Engineer: How does a nanobody grip a site where acidic side chains sit among small hydrophobic ones, across strands and loops? The target is a DUF6916 domain-containing protein from Rhodospirillales.

Target sequence: MIVHGVDLSKLPLLTVEQFEHAVGRTFLLETVPEPVAVRLDSVRRFPKLSVSLREPFTAFFSSASDVQLLEGLYKATLDGDTTLELYLIPIVAPPGRRCYQAVYN

Starting nanobody: QVQLQESGGGLVQPGGSLRLSCAASGTNVRLNSLGWYRQAPGKERELVASILGSGTTYYAESVEGRFTISRDNVKNTLYLQMNSLKPEDTAMYYCRDYTTDSWGQGTQVTVSS

A model of the two together, with the target as the first chain:
């Protein structure tokens, strides 16, 4: 979607709809010694609280990397194009995977 | 369609210097995260240096202070400047573009008297 000559598909992910469109895609986290790739597996919406301005949602990520990321803020790129910051929280994962969530209230 | 081509390897005496190049096509190095790896015969491939899209760099302890990773956005090329080379640096060197998950074919560096 283009507004005022700006392609909105190039903006940082800000809305639940933008995250939902990115499901299945890979984000490259700027970690050392090597970047870690995480895939956006799903997005879950929650009921809006009476005082909130938006519907809360959580984005769920997984990685095949054997690196266990700590809870924290990570700079990420999507497909070498869109940059954003993700605050990732490790969560319980099936064997052979590492999983994380990013919570938006 | 992404292609990475290494060059600049060769035979050099201990204490010498080489600069490796990794020319990229089908991708842009400016914002990509990139790295150099090496593999000596009978050993696993190991990370030598990386440079992230933000410009943050990392070096393996064995090469820190001797090697410098950099990129030239105009030439769309990743570099590895290798100084004070040691026989232990002998290996096939590969570039990697993490953003596109692509590897080059490698260039041989041999350090011997």
């Amino acid at each position: 979607m283009i507004v005022h000559g700006v392609d909105l598909s190039k903006l940082p992910l800000l809305t639940v709809e933008q995250f939902e469109h990115a499901v299945g895609r890979t984000f490259l986290l700027e970690t050392v010694p090597e970047p870690v790739a995480v895939r956006l597996d799903s997005v879950r919406r929650f009921p809006k609280l009476s005082v909130s301005l938006r519907e809360p949602f959580t984005a769920f990520f997984s990685s095949a990397s054997d690196v266990q990321l700590l809870e924290g803020l990570y700079k990420a790129t999507l497909d070498g194009d869109t940059t954003l910051e993700l605050y990732l929280i490790p969560i319980v994962a099936p064997p052979g995977r590492r999983c994380y969530q990013a919570v938006y209230n | 369609q992404v292609q990475l081509q290494e060059s600049g390897g060769g035979l050099v005496q201990p204490g010498g210097s080489l600069r490796l190049s990794c020319a990229a096509s089908g991708t842009n190095v400016r914002l990509n995260s990139l790295g150099w790896y090496r593999q000596a015969p009978g050993k696993e491939r190991e990370l030598v240096a990386s440079i992230l899209g933000s410009g943050t760099t990392y070096y393996a302890e064995s090469v820190e202070g001797r090697f410098t990773i950099s990129r030239d956005n105009v030439k769309n090329t990743l570099y590895l400047q290798m100084n004070s080379l040691k026989p232990e640096d002998t290996a096939m060197y590969y570039c990697r573009d993490y953003t596109t998950d692509s590897w080059g074919q490698g260039t041989q560096v041999t350090v011997s008297s």

Analyst: It has to cover nonpolar surface while giving the acids polar partners. All structures and binding outcomes here are computed, not measured. Numbering is sequential along each chain, not an antibody scheme.

Initially, the binder's CDR2 hydrogen-bonds to target Glu30 and lies against the loop from Val32 to Pro35. Framework Tyr37 hydrogen-bonds to target Glu34, and CDR3 Tyr98 rests on target Leu28, Glu34 and Pro35. Each variant is compared with the working design, the best so far, which changes only when a variant beats it.

Engineer: Does predicted binding rise after mutating Tyr58 to Leu in CDR2?

Analyst: No, it falls sharply. Tyr58 covers target Val32 and Pro33, and with Leu there is no reliable pose. Aromatic rings stack well on proline, which Leu probably cannot reproduce.

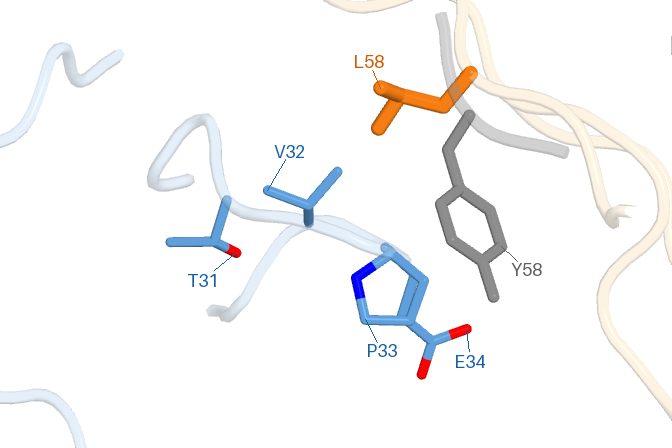
Tyr58 to Leu near target Val32 and Pro33, with the old side chain gray, the new one orange and target residues blue. The close-ups each come from a single predicted structure, whose polar contacts are dashed; the text follows the consensus of the predictions, so the two can differ.

Engineer: Is Val29 to Ile with Ser33 to Asn, both in CDR1, likely to harm binding?

Analyst: Yes, the predicted harm is severe. Val29 has no stable contact, and Ser33 only grazes target Leu28, Glu30 and Pro35. The variant has no convincing pose, and neither mutation can be blamed separately.

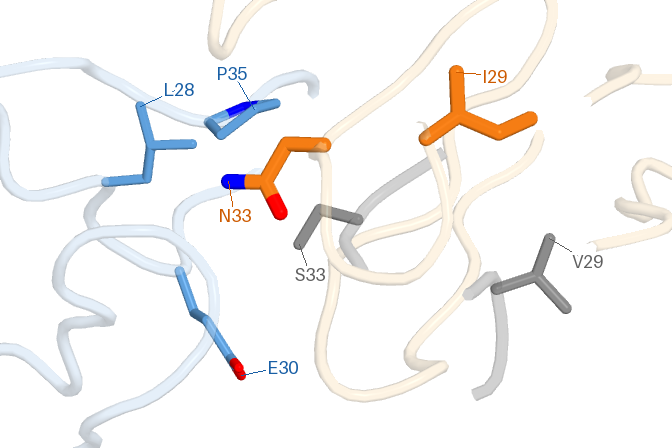
Ser33 to Asn, from the variant with Val29 to Ile, near target Leu28, Glu30 and Pro35.

Engineer: Does Asp101 to Asn in CDR3 tend to improve or spoil binding?

Analyst: Neither, in the prediction. Neither residue holds a contact with the target, so the charge seems unimportant. Asp101 stays.

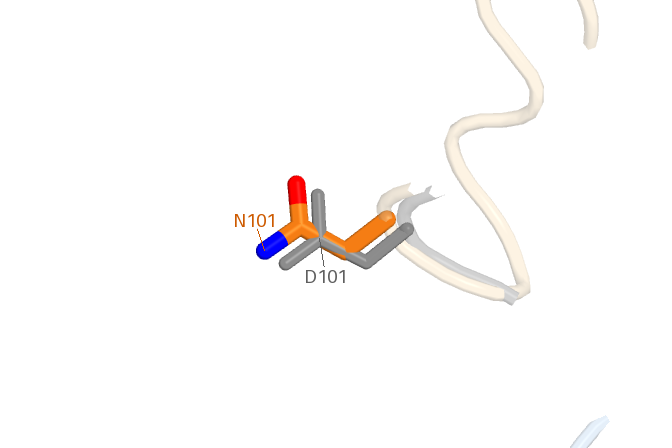
Asp101 to Asn, with no target residue close enough to draw.

Engineer: Better, worse or a tie for Thr99 to Leu in CDR3?

Analyst: Predicted better, and it enters the working design. Thr99 only brushes target Leu28, Asp79 and Gly80, whereas the longer, nonpolar Leu settles against Thr26, Leu28 and Asp79. It may seat the whole binder better: binder Arg30 and Arg96 gain salt bridges to target Asp81 and Glu34 respectively, and binder Asn32 meets target Gly80.

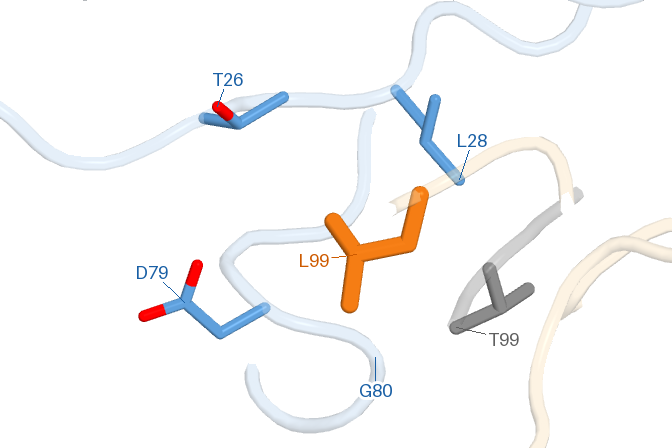
Thr99 to Leu near target Thr26, Leu28, Asp79 and Gly80.

Engineer: Does binding rise after Arg30 to Tyr in CDR1?

Analyst: No, it is predicted to fall. Arg30 lies against target Gly80 and pairs with Asp81, while neutral Tyr holds neither. Binder Leu31 replaces Asn32 against Gly80, which apparently cannot make up for the salt bridge.

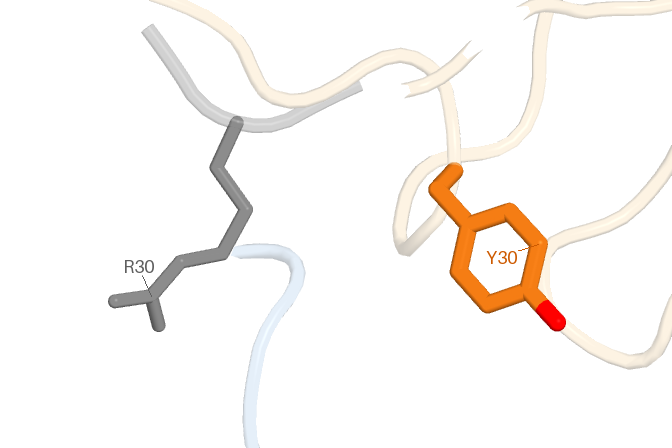
Arg30 to Tyr, with the old binder overlaid on the new pose and no target residue close enough to draw.

Engineer: Is Leu52 to Lys in CDR2 likely to be harmful?

Analyst: Yes, likely very harmful, with no credible pose remaining. Leu52 sits against target Glu30 and Pro35. Despite the nearby acid, this spot seems to need nonpolar packing, and burying a charge there is probably costly.

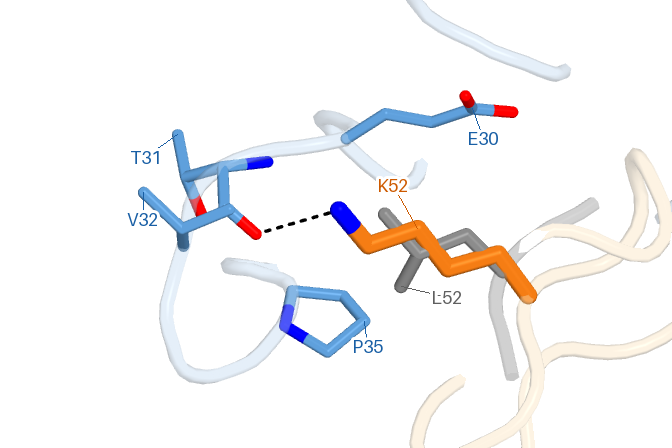
Leu52 to Lys near target Glu30 and Pro35.

Engineer: Does Arg30 to Gly improve or spoil binding?

Analyst: It is expected to spoil it. The contacts with target Gly80 and Asp81 vanish, and binder Asn32 leaves Gly80. With both a large and a tiny neutral replacement losing, Arg's charge and reach probably matter.

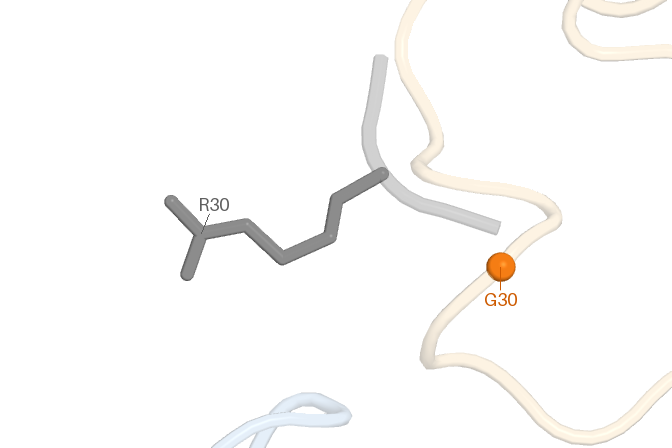
Arg30 to Gly, with the old binder overlaid on the new pose and no target residue close enough to draw.

Engineer: How would you tag Leu52 to Ala?

Analyst: Predicted worse. Ala still touches target Glu30 but falls short of Pro35, and binder Gly53 loses its backbone hydrogen bond to Glu30. Leu's bulk seems to brace the neighbouring loop.

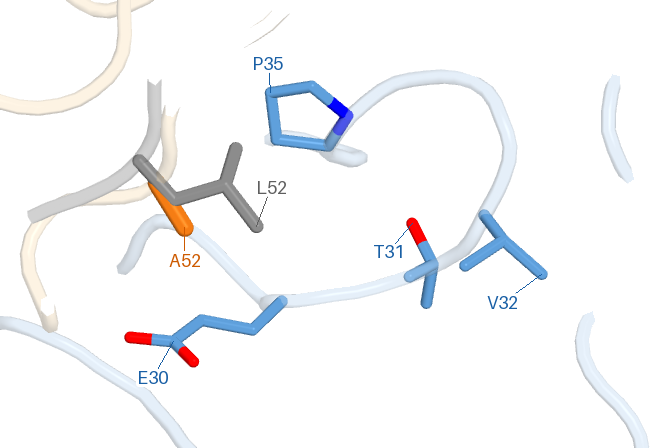
Leu52 to Ala near target Glu30 and Pro35.

Engineer: Does binding rise after Asn28 to Ile in CDR1?

Analyst: Yes, predicted binding rises, and Ile28 joins the working design. Neither residue stably touches the target, so the effect is probably indirect, through loop shape. Binder Val29 now meets target Gly80, and Arg30 hydrogen-bonds to the backbones of Gly80 and Asp81. Binder Asn32 loses Gly80, and Ser50 loses its bond to the target Pro33 backbone.

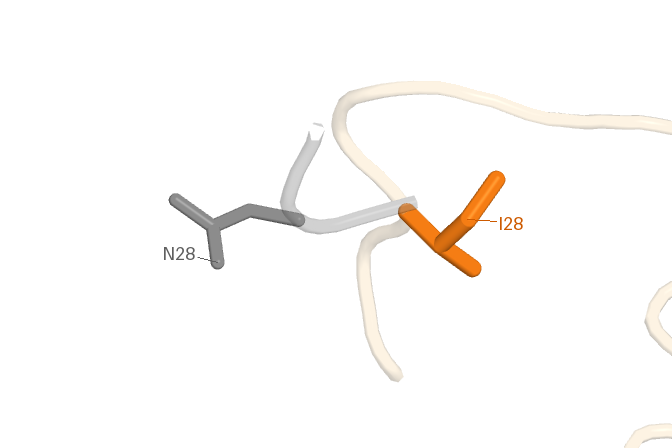
Asn28 to Ile, with the old binder overlaid on the new pose and no target residue close enough to draw.

Engineer: Is Val29 to Ile with Leu99 to Val likely to hurt?

Analyst: Yes, badly, by the prediction. Ile29 loses target Gly80, and the shorter Val99 keeps Leu28 and Asp79 but misses Thr26. Binder Arg30's new hydrogen bonds also go. Either mutation could be responsible.

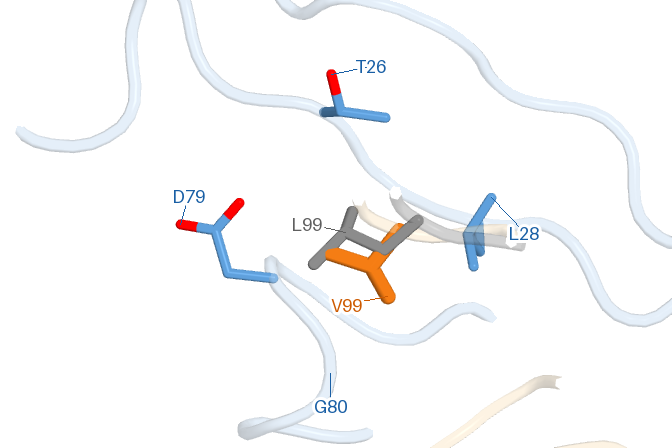
Leu99 to Val near target Thr26, Leu28, Asp79 and Gly80.

Engineer: Does Ser54 to Gly in CDR2 help or spoil binding?

Analyst: It is predicted to spoil it greatly. Ser54 bonds to target Glu30 through both backbone and hydroxyl, and Gly keeps only the backbone bond. Binder Val29 and Arg30 also lose contacts with the target's Gly80 loop, suggesting that this hydroxyl steadies the wider interface.

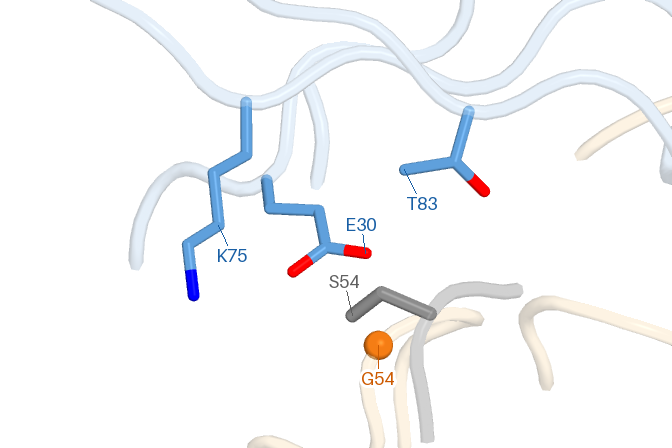
Ser54 to Gly near target Glu30, Lys75 and Thr83.

Engineer: Better, worse or a tie for Val29 to Ile with Ser54 to Asn?

Analyst: Predicted far worse. With no dependable pose, Val29's contact with target Gly80 and Ser54's bonds to Glu30 have no clear replacements. Asn can donate hydrogen bonds but may be too long here, although Ile29 confounds that reading.

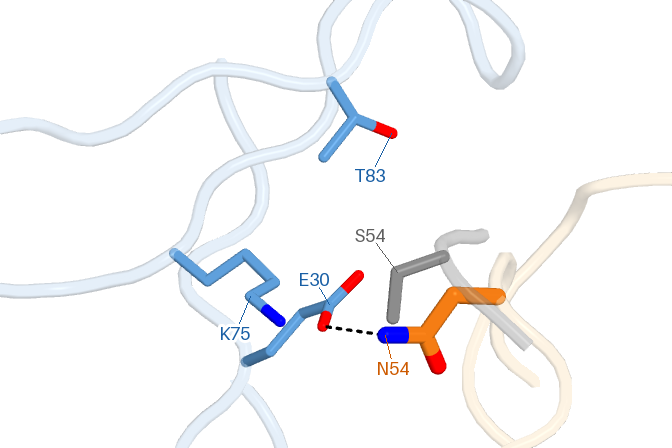
Ser54 to Asn near target Glu30, Lys75 and Thr83.

Engineer: Does binding rise after Gly53 to Asn in CDR2, together with Leu99 to His?

Analyst: No, the prediction drops steeply. Asn53 loses Gly's backbone bond to target Glu30 and merely skims Glu30, Thr77 and Thr83. The more polar His99 keeps Asp79 but gives up Thr26 and Leu28. Both sites lose contacts, and their shares cannot be separated.

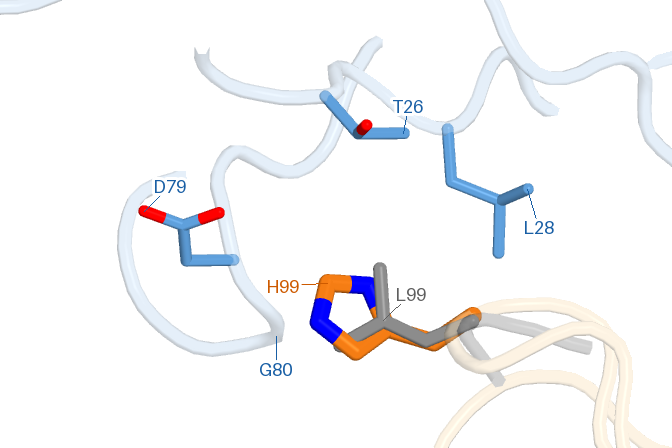
Leu99 to His near target Thr26, Leu28, Asp79 and Gly80.

Engineer: Is Leu31 to Phe in CDR1 likely to be harmful?

Analyst: Yes, likely harmful. Leu31 nestles against target Thr77, Gly80, Asp81 and Thr82, with a backbone bond to Gly80. Phe keeps that bond but trades Thr77 and Thr82 for Thr83, and binder Arg30 loses its bond to the Asp81 backbone. The rigid ring probably fits less snugly.

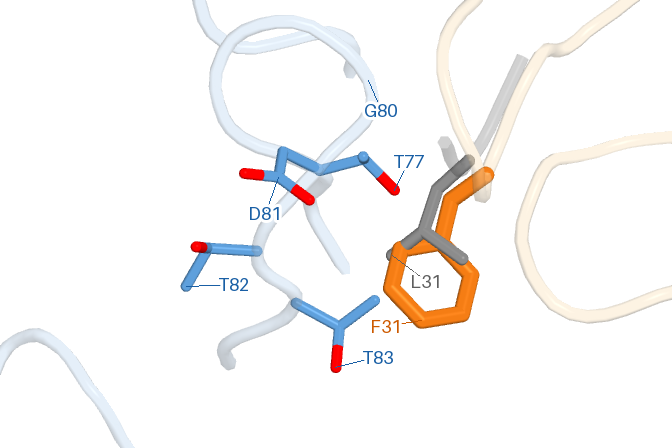
Leu31 to Phe near target Thr77, Gly80, Asp81, Thr82 and Thr83.

Engineer: Does Val29 to Leu with Tyr58 to Asn improve or spoil binding?

Analyst: It spoils predicted binding heavily. Leu29 reaches target Asp81 as well as Gly80, but Asn58 hardly meets Pro33, and binder Arg30 and Gly53 lose hydrogen bonds. Losing the ring is a plausible cause, given the earlier Leu58 result, but is not isolated here.

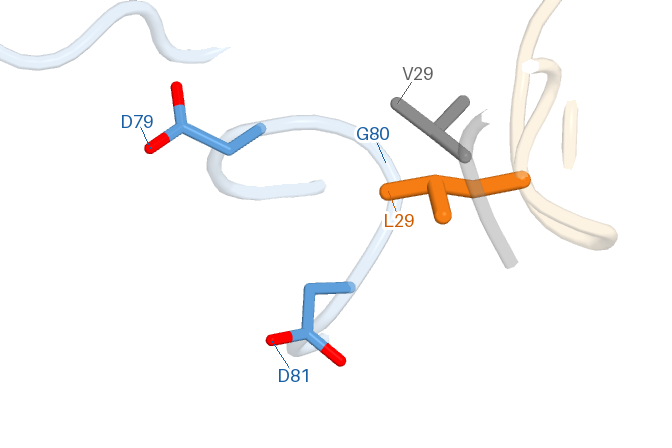
Val29 to Leu near target Asp79, Gly80 and Asp81.

Engineer: And the tag for Val29 to His?

Analyst: Predicted worse. His loses Val's contact with target Gly80, binder Arg30 loses its bonds to that loop, and Leu31 leaves target Thr77. A compact nonpolar residue seems to position CDR1 better.

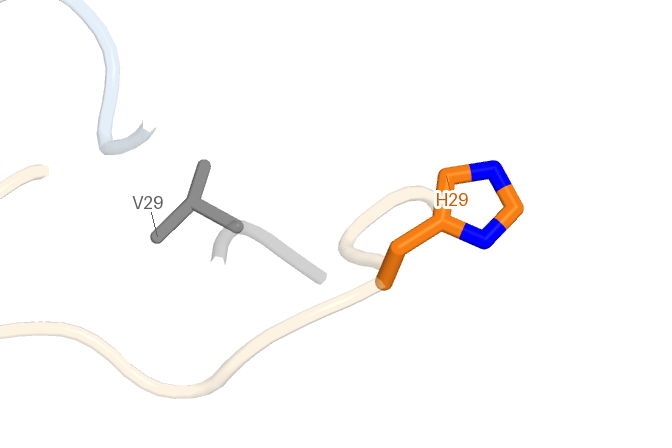
Val29 to His, with the old binder overlaid on the new pose and no target residue close enough to draw.

Engineer: Does binding rise after Gly53 to Arg?

Analyst: No, it is expected to fall. Arg reaches target Thr77 and the Gly80 backbone, but the pose shifts. Position 53 loses its bond to target Glu30, and binder Val29 and Arg30 lose contacts. There is probably little room for a side chain in the former pose.

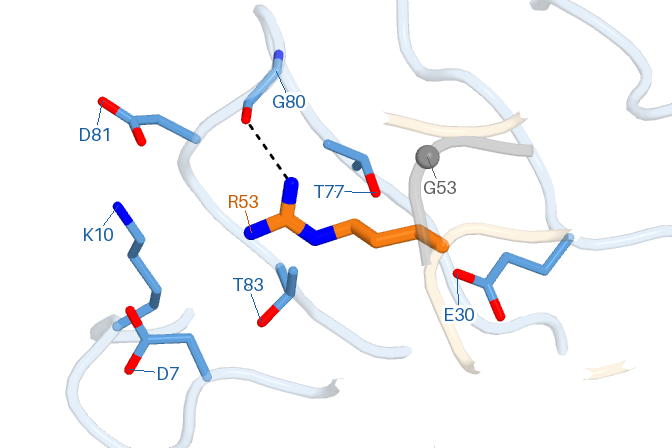
Gly53 to Arg near target Glu30, Thr77, Gly80 and Asp81.

Engineer: Is Ser54 to Glu likely to do harm?

Analyst: Yes, the predicted loss is large, and no trustworthy pose emerges. A hydroxyl donating to target Glu30 becomes a longer carboxylate, which probably repels it.

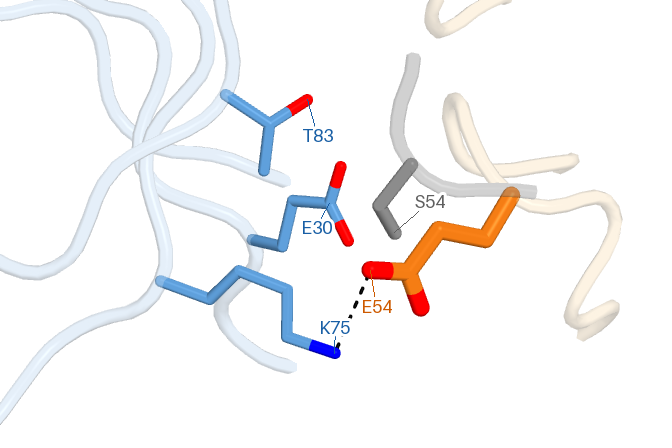
Ser54 to Glu near target Glu30, Lys75 and Thr83.

Engineer: Does Asn32 to Leu in CDR1, with Thr56 to Ser in CDR2, improve or spoil binding?

Analyst: It improves predicted binding, and both mutations are kept. Position 32 has no stable contact before or after. Thr56 only grazes target Glu30 and Lys75, whereas Ser56 hydrogen-bonds to Glu30. Binder Ser54 also gains contact with target Lys75, and Tyr58 with Val32. The new bond is a plausible reason, but Leu32 could contribute indirectly.

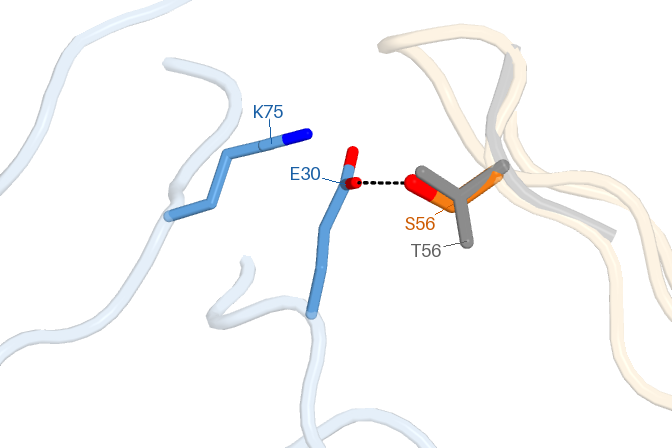
Thr56 to Ser near target Glu30 and Lys75.

Engineer: Which design is best overall?

Analyst: The one carrying Asn28 to Ile, Asn32 to Leu, Thr56 to Ser and Thr99 to Leu. It is predicted to bind far better than the start, with a confidently modelled interface.

Final nanobody: QVQLQESGGGLVQPGGSLRLSCAASGTIVRLLSLGWYRQAPGKERELVASILGSGSTYYAESVEGRFTISRDNVKNTLYLQMNSLKPEDTAMYYCRDYLTDSWGQGTQVTVSS

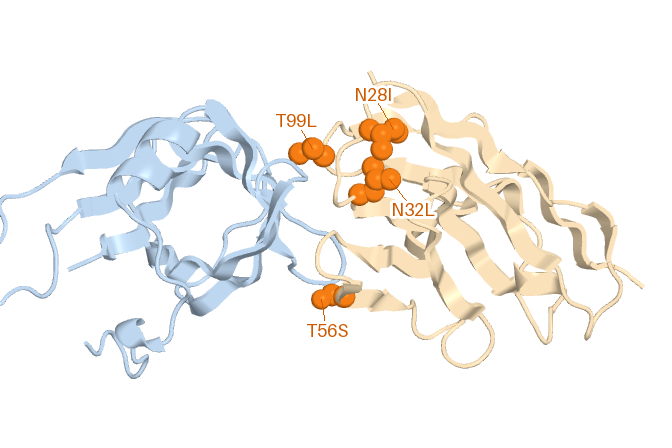
The whole final complex, with the target pale blue, the binder pale orange and side chains that differ from the start as orange spheres.

Engineer: What does this target want from a binder?

Analyst: The predictions favor small hydrogen-bond donors around target Glu30: the Gly53 backbone, Ser54 and probably Ser56. They favor well-sized nonpolar packing nearby, with binder Leu52 on target Pro35, the Tyr58 ring on Val32 and Pro33, and Leu99 on Thr26 and Asp79. Along the target's Gly80 loop they favor compact Val29, positive Arg30 and Leu31, apparently helped from outside the interface by Ile28. Binder Tyr37 and Arg96 partner target Glu34, and Tyr98 covers Leu28 and Pro35, though no variant changes those three.

They disfavor charge or lost bulk at binder position 52, a large side chain at 53, an acid or a missing hydroxyl at 54, losing the ring at 58, and rings at 29, 30 or 31.